The target is a LuxR family transcriptional regulator from Betaproteobacteria.

Target sequence: MTAPLHLLIVDDHPVVRVGMAQLLRTQREGCEVSEADSLPAAQALLARRPDVALVVLDVHLPGLAPLQALQQLRAEWPLLPVLLMSADSDPLLAMRALDEGAAGWLPKSADVGVLFGALELVLAGGCYLPPFLLQRSAELPEEALTQRQAEVLAELVKGRSNKEIARELGMGEPTVKGHLVTIFRILRVRNRAEAALAGQARLASMRF

Starting nanobody binder, numbered sequentially along the chain: EVQLVESGGGLVQAGGSLRLSCVASGISSDFDSAAWYRQPPGNERDWVATINGDKLYYADSVKGRFTVSRDNAKNTLYLQMNSLEPEDTATYYCWDTLLRIWGQGTLVTVSS

This is the structural model for those sequences.
Amino acid sequence: MTAPLHLLIVDDHPVVRVGMAQLLRTQREGCEVSEADSLPAAQALLARRPDVALVVLDVHLPGLAPLQALQQLRAEWPLLPVLLMSADSDPLLAMRALDEGAAGWLPKSADVGVLFGALELVLAGGCYLPPFLLQRSAELPEEALTQRQAEVLAELVKGRSNKEIARELGMGEPTVKGHLVTIFRILRVRNRAEAALAGQARLASMRF
Amino acid sequence: EVQLVESGGGLVQAGGSLRLSCVASGISSDFDSAAWYRQPPGNERDWVATINGDKLYYADSVKGRFTVSRDNAKNTLYLQMNSLEPEDTATYYCWDTLLRIWGQGTLVTVSS
């Protein structure tokens, strides 16, 4: 059975965090919204709620360098999309965040419609880029699977576990997990069942 | 259809032990990131334990009594439940984070 949608908002500003959570609950029926005011609180929640589908993360949390929270969440939960929110439009920081695996970057000045549009895009497996990065987004190469990623995907389509894939391809399990994170992003899927279906089509198009 | 199937539930006396199992049907899963939840009769689903890579997390109410694990050879997630109490009576569900699905549940009843 598939889980209902569950979002986590991480922001140390209570008015912003509570307001956004209430807005999400009223506009997305059947959606559960959890709140954390710090990285440790977010980590504790994710340990007990691995069904969280997306994290909205303030770039600037007290006591942390920018992107430090993103880096820690990505390291521990590599399949969990993280949409960053920032008060400022810093293109270099935003590009670094995307290179480090953020699912997007949303200015806190964005209106409510932009917020919901970004959430829907990320939940659909996409990546949200703010307008000040649109020229860079248009110039990004279409993401293609590397040969190793295509090999990992082929084993996943056969129904093999990460451990079986690791053994079959002669790589470590952490390496397989890293490839799967990238594969899921490229295929724009949220779970293994979707990846297997999409992977069959993608691999068929690559065979000549 | 891809499903998680729990087993190993049943009736046990207080102080007893049970081991729950969870396997994926329709696709193989290594349960690299997975969890157990429980739903006591008439209550909401509560978190029990999480395994995420080599990290283990437990609810305070089960810490020291329950152990989550996986068997690499069998691609099976386990919950070993020791020193069971009547308050542990619930339907137990597994969760696979990669597949993002719940199991059907297995009932555990602990009698005094």

All structures and binding effects described here are computed predictions, not measurements.

The first candidate has serine in place of Thr97 in the binder's CDR3, and its predicted interaction with the target is greatly weakened relative to the starting design. Thr97 only grazes target Pro50, yet with serine no reliable pose emerges. So slight a contact does not explain the cost of losing a methyl group.

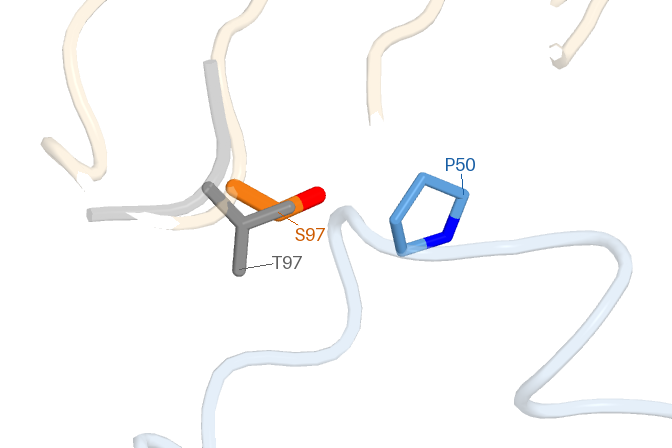
Serine (orange) in place of binder Thr97 (gray), with target Pro50 (blue). Each close-up shows one of several predicted models, with close polar atoms joined by dashes; the text counts only contacts that most of the models share.

With threonine in place of Tyr57 in CDR2, predicted affinity falls far below that of the running best, still the starting design. The tyrosine rests against target Ala47 and hydrogen-bonds to target Glu76, whereas the variant cannot be placed with confidence. Threonine keeps a hydroxyl but is probably too short to span both residues.

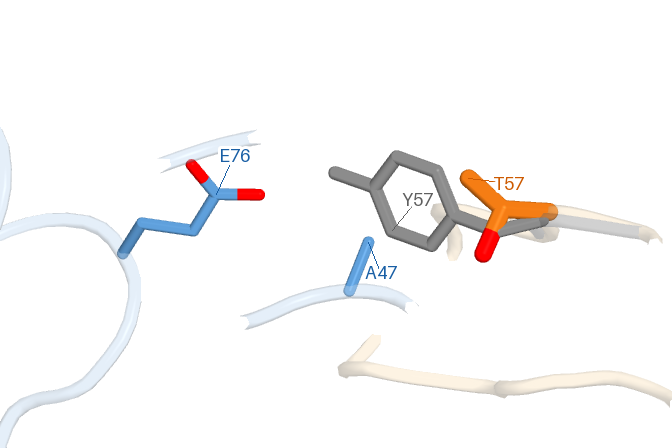
Threonine in place of binder Tyr57, overlaid on the earlier pose, with target Ala47 and Glu76.

Threonine in place of Ser28 and phenylalanine in place of Ser29, both in CDR1, produce looser predicted binding than the running best. Ser28 hydrogen-bonds to the backbone of target Gly159 and lies against target Arg160, while Ser29 brushes target Ser161. Neither replacement holds a steady contact. The added bulk may displace the loop, though the two effects cannot be separated.

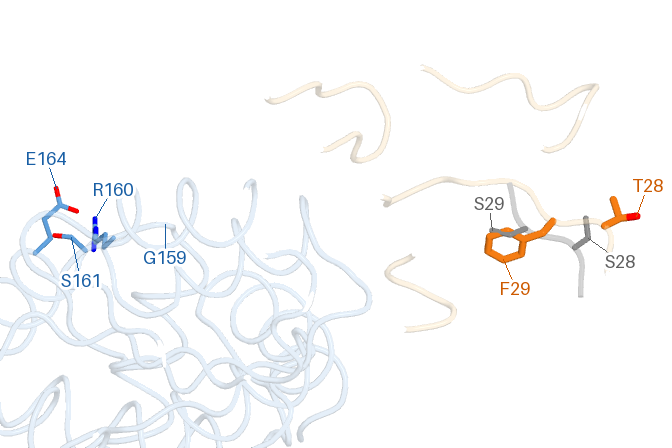
Threonine and phenylalanine in place of binder Ser28 and Ser29, with target Gly159, Arg160 and Ser161.

Glycine in place of Leu98 and asparagine in place of Arg100 render the modelled binder much less sticky toward the target. In CDR3, Leu98 contacts target Leu79, Phe184 and Arg192, and Arg100 hydrogen-bonds to the target backbone at Asp51 and Val52. The candidate has no dependable pose, plausibly because it gives up both nonpolar packing and a long hydrogen-bond donor.

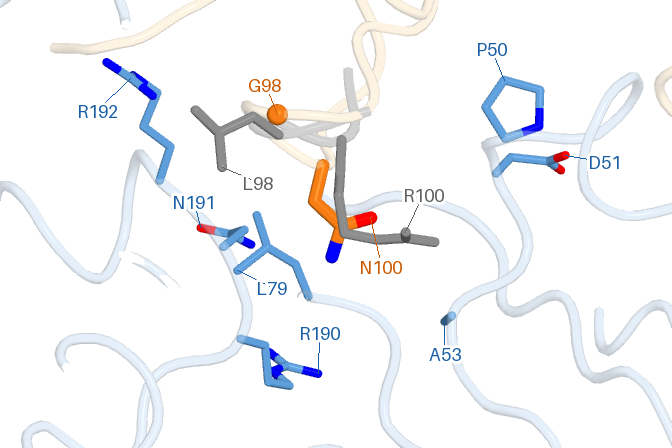
Glycine and asparagine in place of binder Leu98 and Arg100, with target Asp51, Ala53, Leu79 and Arg192.

Alanine in place of Tyr57 is predicted to impair binding severely. A methyl group can supply neither the ring's packing against target Ala47 nor the hydrogen bond to target Glu76, and the binder's placement again becomes uncertain.

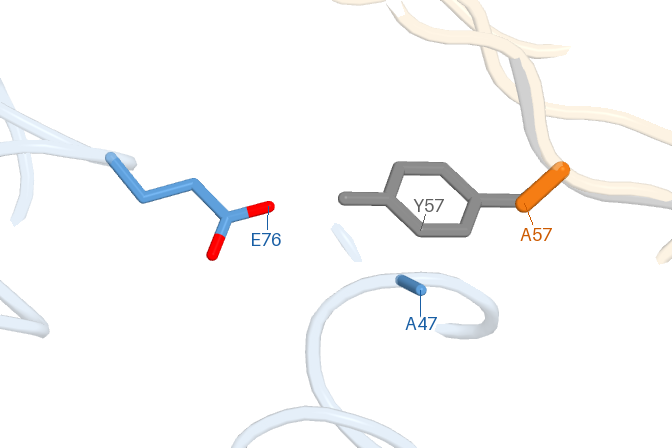
Alanine in place of binder Tyr57, overlaid on the earlier pose, with target Ala47 and Glu76.

In the candidate with threonine in place of Ala35 in CDR1, the computed interaction is greatly weakened. Threonine presses against target Pro50, which alanine scarcely reaches. Binder Trp47 gains a hydrogen bond to the backbone of target Ala47, while binder Ile101 loses contact with target Met1. These changes do not account for so large a decline.

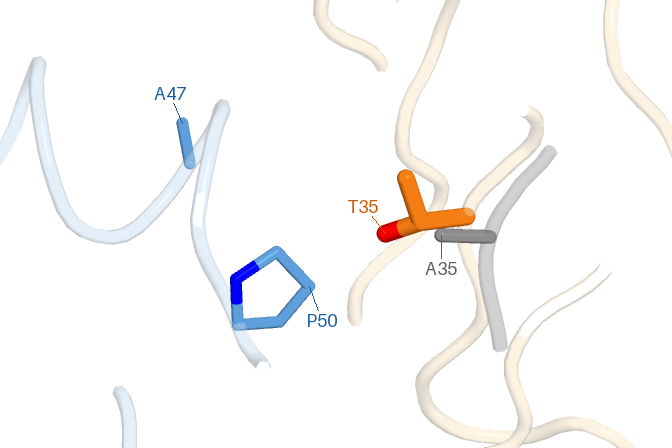
Threonine in place of binder Ala35, with target Ala47 and Pro50.

With glutamate in place of Asp30 in CDR1, predicted affinity stays about level. Asp30 touches target Asn162 but sits near the like charge of target Glu173, and glutamate makes no lasting contact. Lost packing and relieved repulsion may offset each other. The starting design remains the running best.

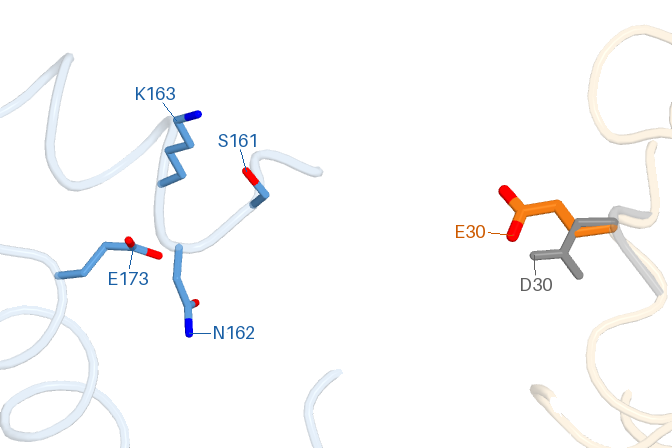
Glutamate in place of binder Asp30, with target Asn162, Lys163 and Glu173.

Valine in place of Ser33 in CDR1 produces tighter predicted binding than the running best. Serine has no steady partner, whereas valine packs against target Trp77, a sensible match between a nonpolar side chain and an aromatic ring. Target Pro50 also gains packing from binder Thr50 and a hydrogen bond to its backbone from binder Thr97. Val33 is carried forward.

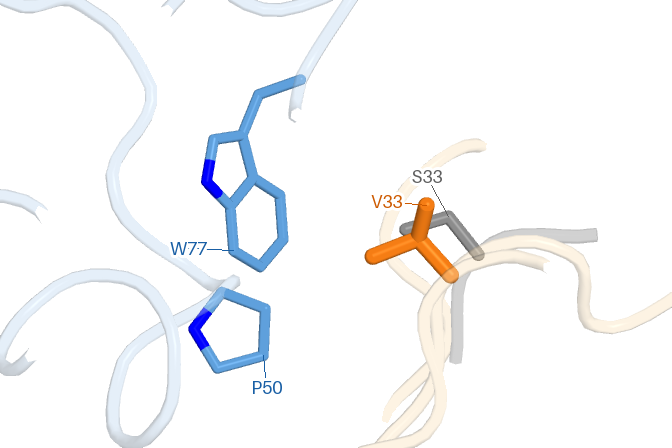
Valine in place of binder Ser33, with target Pro50 and Trp77.

Valine in place of Ile27 in CDR1 and tyrosine in place of Asn52 in CDR2 render the modelled binder far less sticky. Neither residue at position 27 steadily engages the target in this background. Asn52 hydrogen-bonds to the backbone of target Glu76 and touches target Trp77; tyrosine instead lies against target Trp77 and Pro78 and bonds to the backbone of target Leu79. The pose shifts, and binder Val33, Trp95 and Arg100 each lose packing, suggesting that the ring fits only at the expense of other contacts.

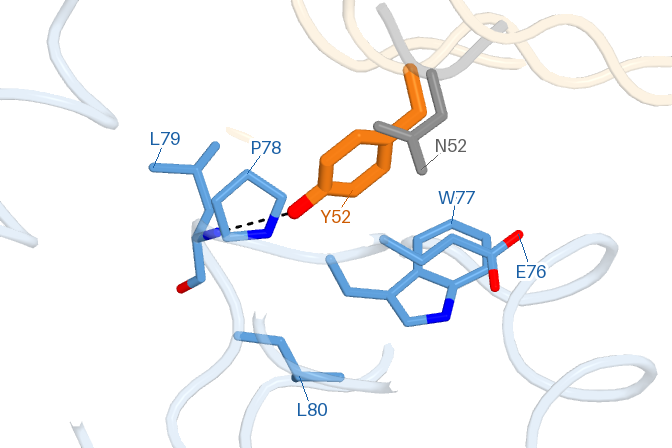
Tyrosine in place of binder Asn52, with target Glu76, Trp77, Pro78 and Leu79.

Leucine in place of Tyr57 together with arginine in place of Leu98 is expected to impair binding severely. No trustworthy pose is found. Leucine cannot reproduce the tyrosine's hydrogen bond to target Glu76, and arginine brings a charge to a position that rests on nonpolar target Leu79. Either edit could be responsible.

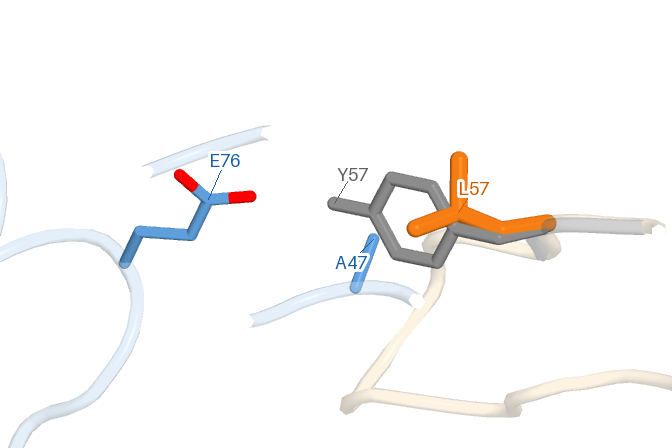
Leucine in place of binder Tyr57, overlaid on the earlier pose, with target Ala47 and Glu76.

In the candidate with arginine in place of Lys55 in CDR2 and leucine in place of Trp95 in CDR3, the predicted interaction is strengthened. Lysine hardly reaches target Glu76, while arginine packs against this acidic residue. Trp95 covers target Ala3, Pro50 and Asp51, of which leucine keeps only Asp51. Among other adjustments, binder Tyr57 gains contact with target Trp77, and binder Arg100 forms a backbone hydrogen bond with target Ala3. Arginine's reach or the room freed by leucine may explain the gain, and both edits are carried forward.

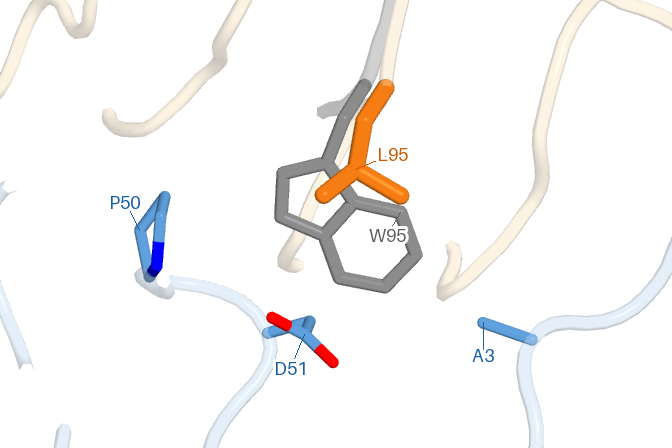
Leucine in place of binder Trp95, with target Ala3, Pro50 and Asp51.

With tyrosine in place of Asp32 in CDR1 and serine in place of Thr97, predicted affinity rises above the running best. Tyrosine offers a broad ring to target Leu79, which aspartate only skims. Serine keeps threonine's packing against target Pro50 and adds a hydrogen bond to its backbone. The pose shifts, letting binder Asp30 hydrogen-bond to target Thr175 and binder Leu98 meet target Pro174. Both edits are kept. Ser97 alone fares badly in the starting design, so either its effect depends on its surroundings or the tyrosine outweighs it.

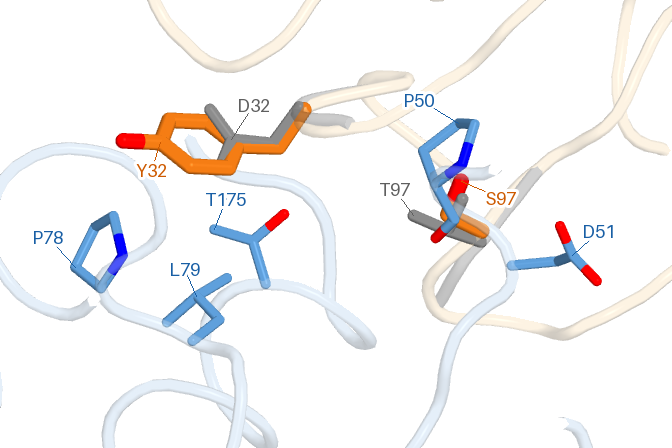
Tyrosine and serine in place of binder Asp32 and Thr97, with the old binder overlaid on the new pose beside target Pro50, Leu79 and Thr175.

Valine in place of Arg100 produces looser predicted binding than this new running best. Arginine hydrogen-bonds to the backbone of target Ala3 through both its main chain and its side chain, and lies against target Leu5. Valine merely touches Ala3, probably lacking the length and polar groups to do more.

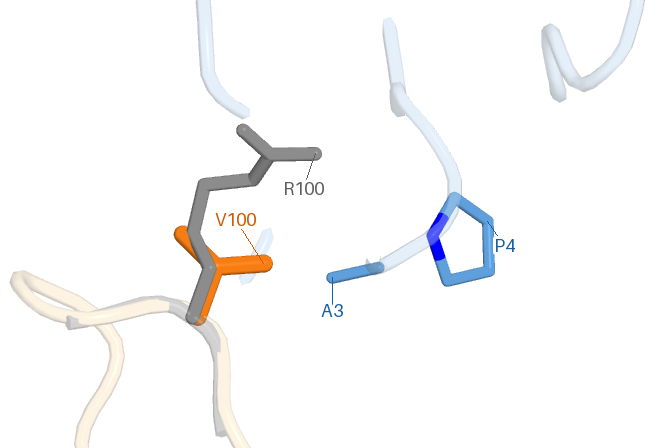
Valine in place of binder Arg100, with the old binder overlaid on the new pose beside target Ala3 and Pro4.

Aspartate in place of Asn52 and arginine in place of Leu99 render the modelled binder much less sticky. Its pose is left unresolved. Aspartate lacks the amide that likely donates Asn52's hydrogen bond to the backbone of target Glu76, and it adds negative charge near that glutamate. In CDR3, arginine replaces a nonpolar partner of target Pro174. The cost cannot be assigned to one edit.

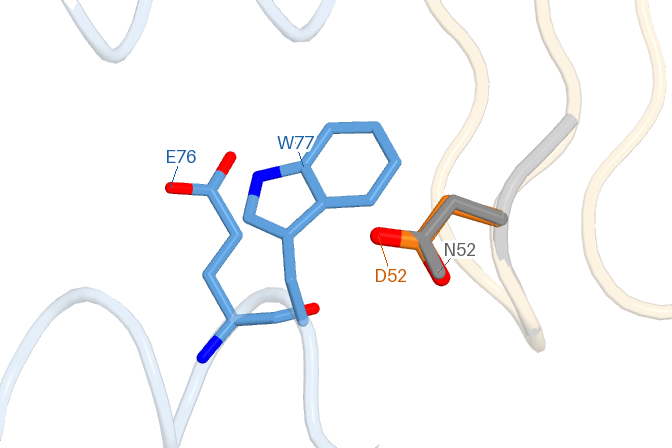
Aspartate in place of binder Asn52, overlaid on the earlier pose, with target Glu76 and Trp77.

Valine in place of Asp30 with methionine in place of Tyr57 is predicted to impair binding greatly. Valine trades contact with target Gly172 and a hydrogen bond to target Thr175 for packing against target Lys177 and Val181. Methionine still touches target Ala47 and Trp77 but lacks the hydrogen bond to target Glu76. Binder Arg55 also loses its bond to the Glu76 backbone, and binder Leu98 and Leu99 leave target Pro174, which binder Tyr32 now touches. Nonpolar packing apparently does not make up for these losses.

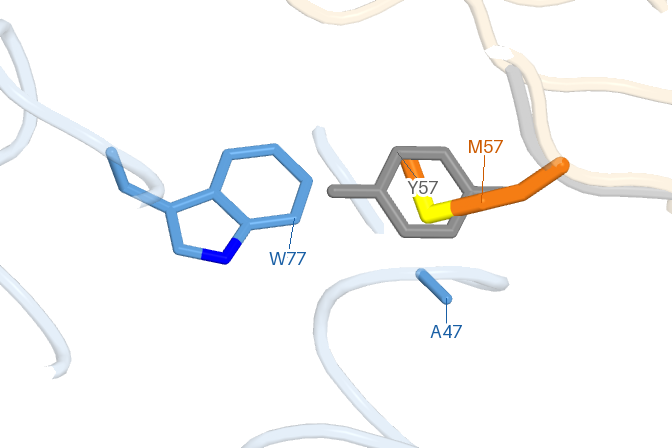
Methionine in place of binder Tyr57, with the old binder overlaid on the new pose beside target Ala47 and Trp77.

In the candidate with phenylalanine in place of Arg100, the computed interaction is weakened. The main-chain hydrogen bond with target Ala3 survives and the ring meets target Ala53, but the side-chain bond to Ala3 and the contact with target Leu5 disappear. Valine loses these too, suggesting that arginine's reach and polar tip matter more than bulk.

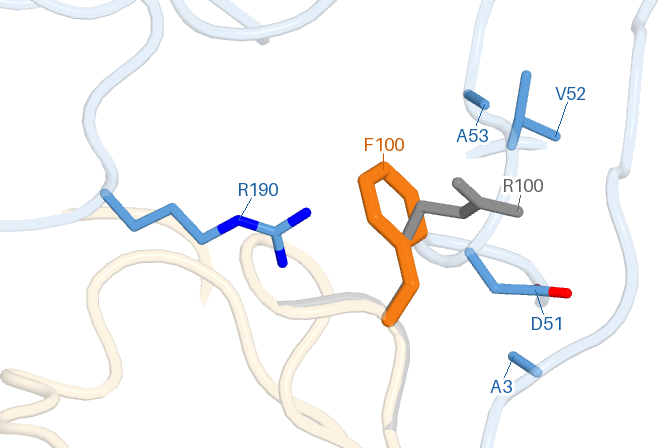
Phenylalanine in place of binder Arg100, with the old binder overlaid on the new pose beside target Ala3, Asp51 and Ala53.

Aspartate in place of both Ser28 and Asn52 produces far looser predicted binding than the running best. Ser28 shares a backbone hydrogen bond with target Glu173, and Asn52 bonds to the backbone of target Glu76. Each edit thus puts a negative charge near a glutamate, and repulsion at either site may explain why no convincing pose forms.

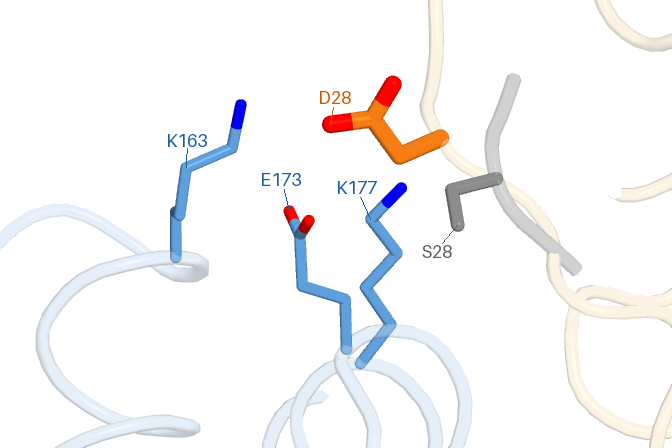
Aspartate in place of binder Ser28, with target Lys163, Glu173 and Lys177.

The best design overall carries Tyr32, Val33, Arg55, Leu95 and Ser97. It is predicted to bind far better than the starting design, with a confidently modelled interface.

Final sequence: EVQLVESGGGLVQAGGSLRLSCVASGISSDFYVAAWYRQPPGNERDWVATINGDRLYYADSVKGRFTVSRDNAKNTLYLQMNSLEPEDTATYYCLDSLLRIWGQGTLVTVSS

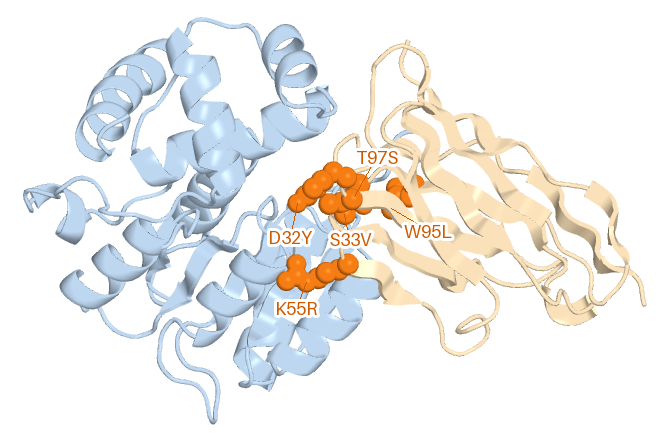
The whole final complex, with the target pale blue, the binder pale orange and side chains that differ from the start as orange spheres.

The predictions favor a binder that combines hydrogen bonds to the target's backbone with packing on its nonpolar side chains. Around target Glu76 and Trp77, they favor a neutral amide at binder position 52, arginine at 55 and tyrosine at 57, which supplies both a ring and a hydroxyl. Valine at 33 helps when introduced, although its Trp77 contact does not persist in the final model. Binder Tyr37, Trp47 and Thr50 hold the target backbone at Ala47 and Arg48, but are never varied.

Near target Pro50 and Asp51, the favored binder residues are modest in size: Ala35, Leu95 and Ser97. Binder Tyr32, Leu98 and Leu99 provide aromatic or aliphatic cover for target Leu79 and Pro174, while polar Ser28 and Asp30 bond to target Glu173 and Thr175. Binder Arg100, Ile101 and Trp102 hold the target's N-terminus, with a long hydrogen-bond donor preferred at 100.

The predictions disfavor shortening binder Tyr57, threonine at 35 and nonpolar replacements for Arg100. On the weaker evidence of paired edits, they also disfavor new acidic side chains near target Glu76 or Glu173, a bulky ring at binder position 52, and replacing the leucines at 98 and 99.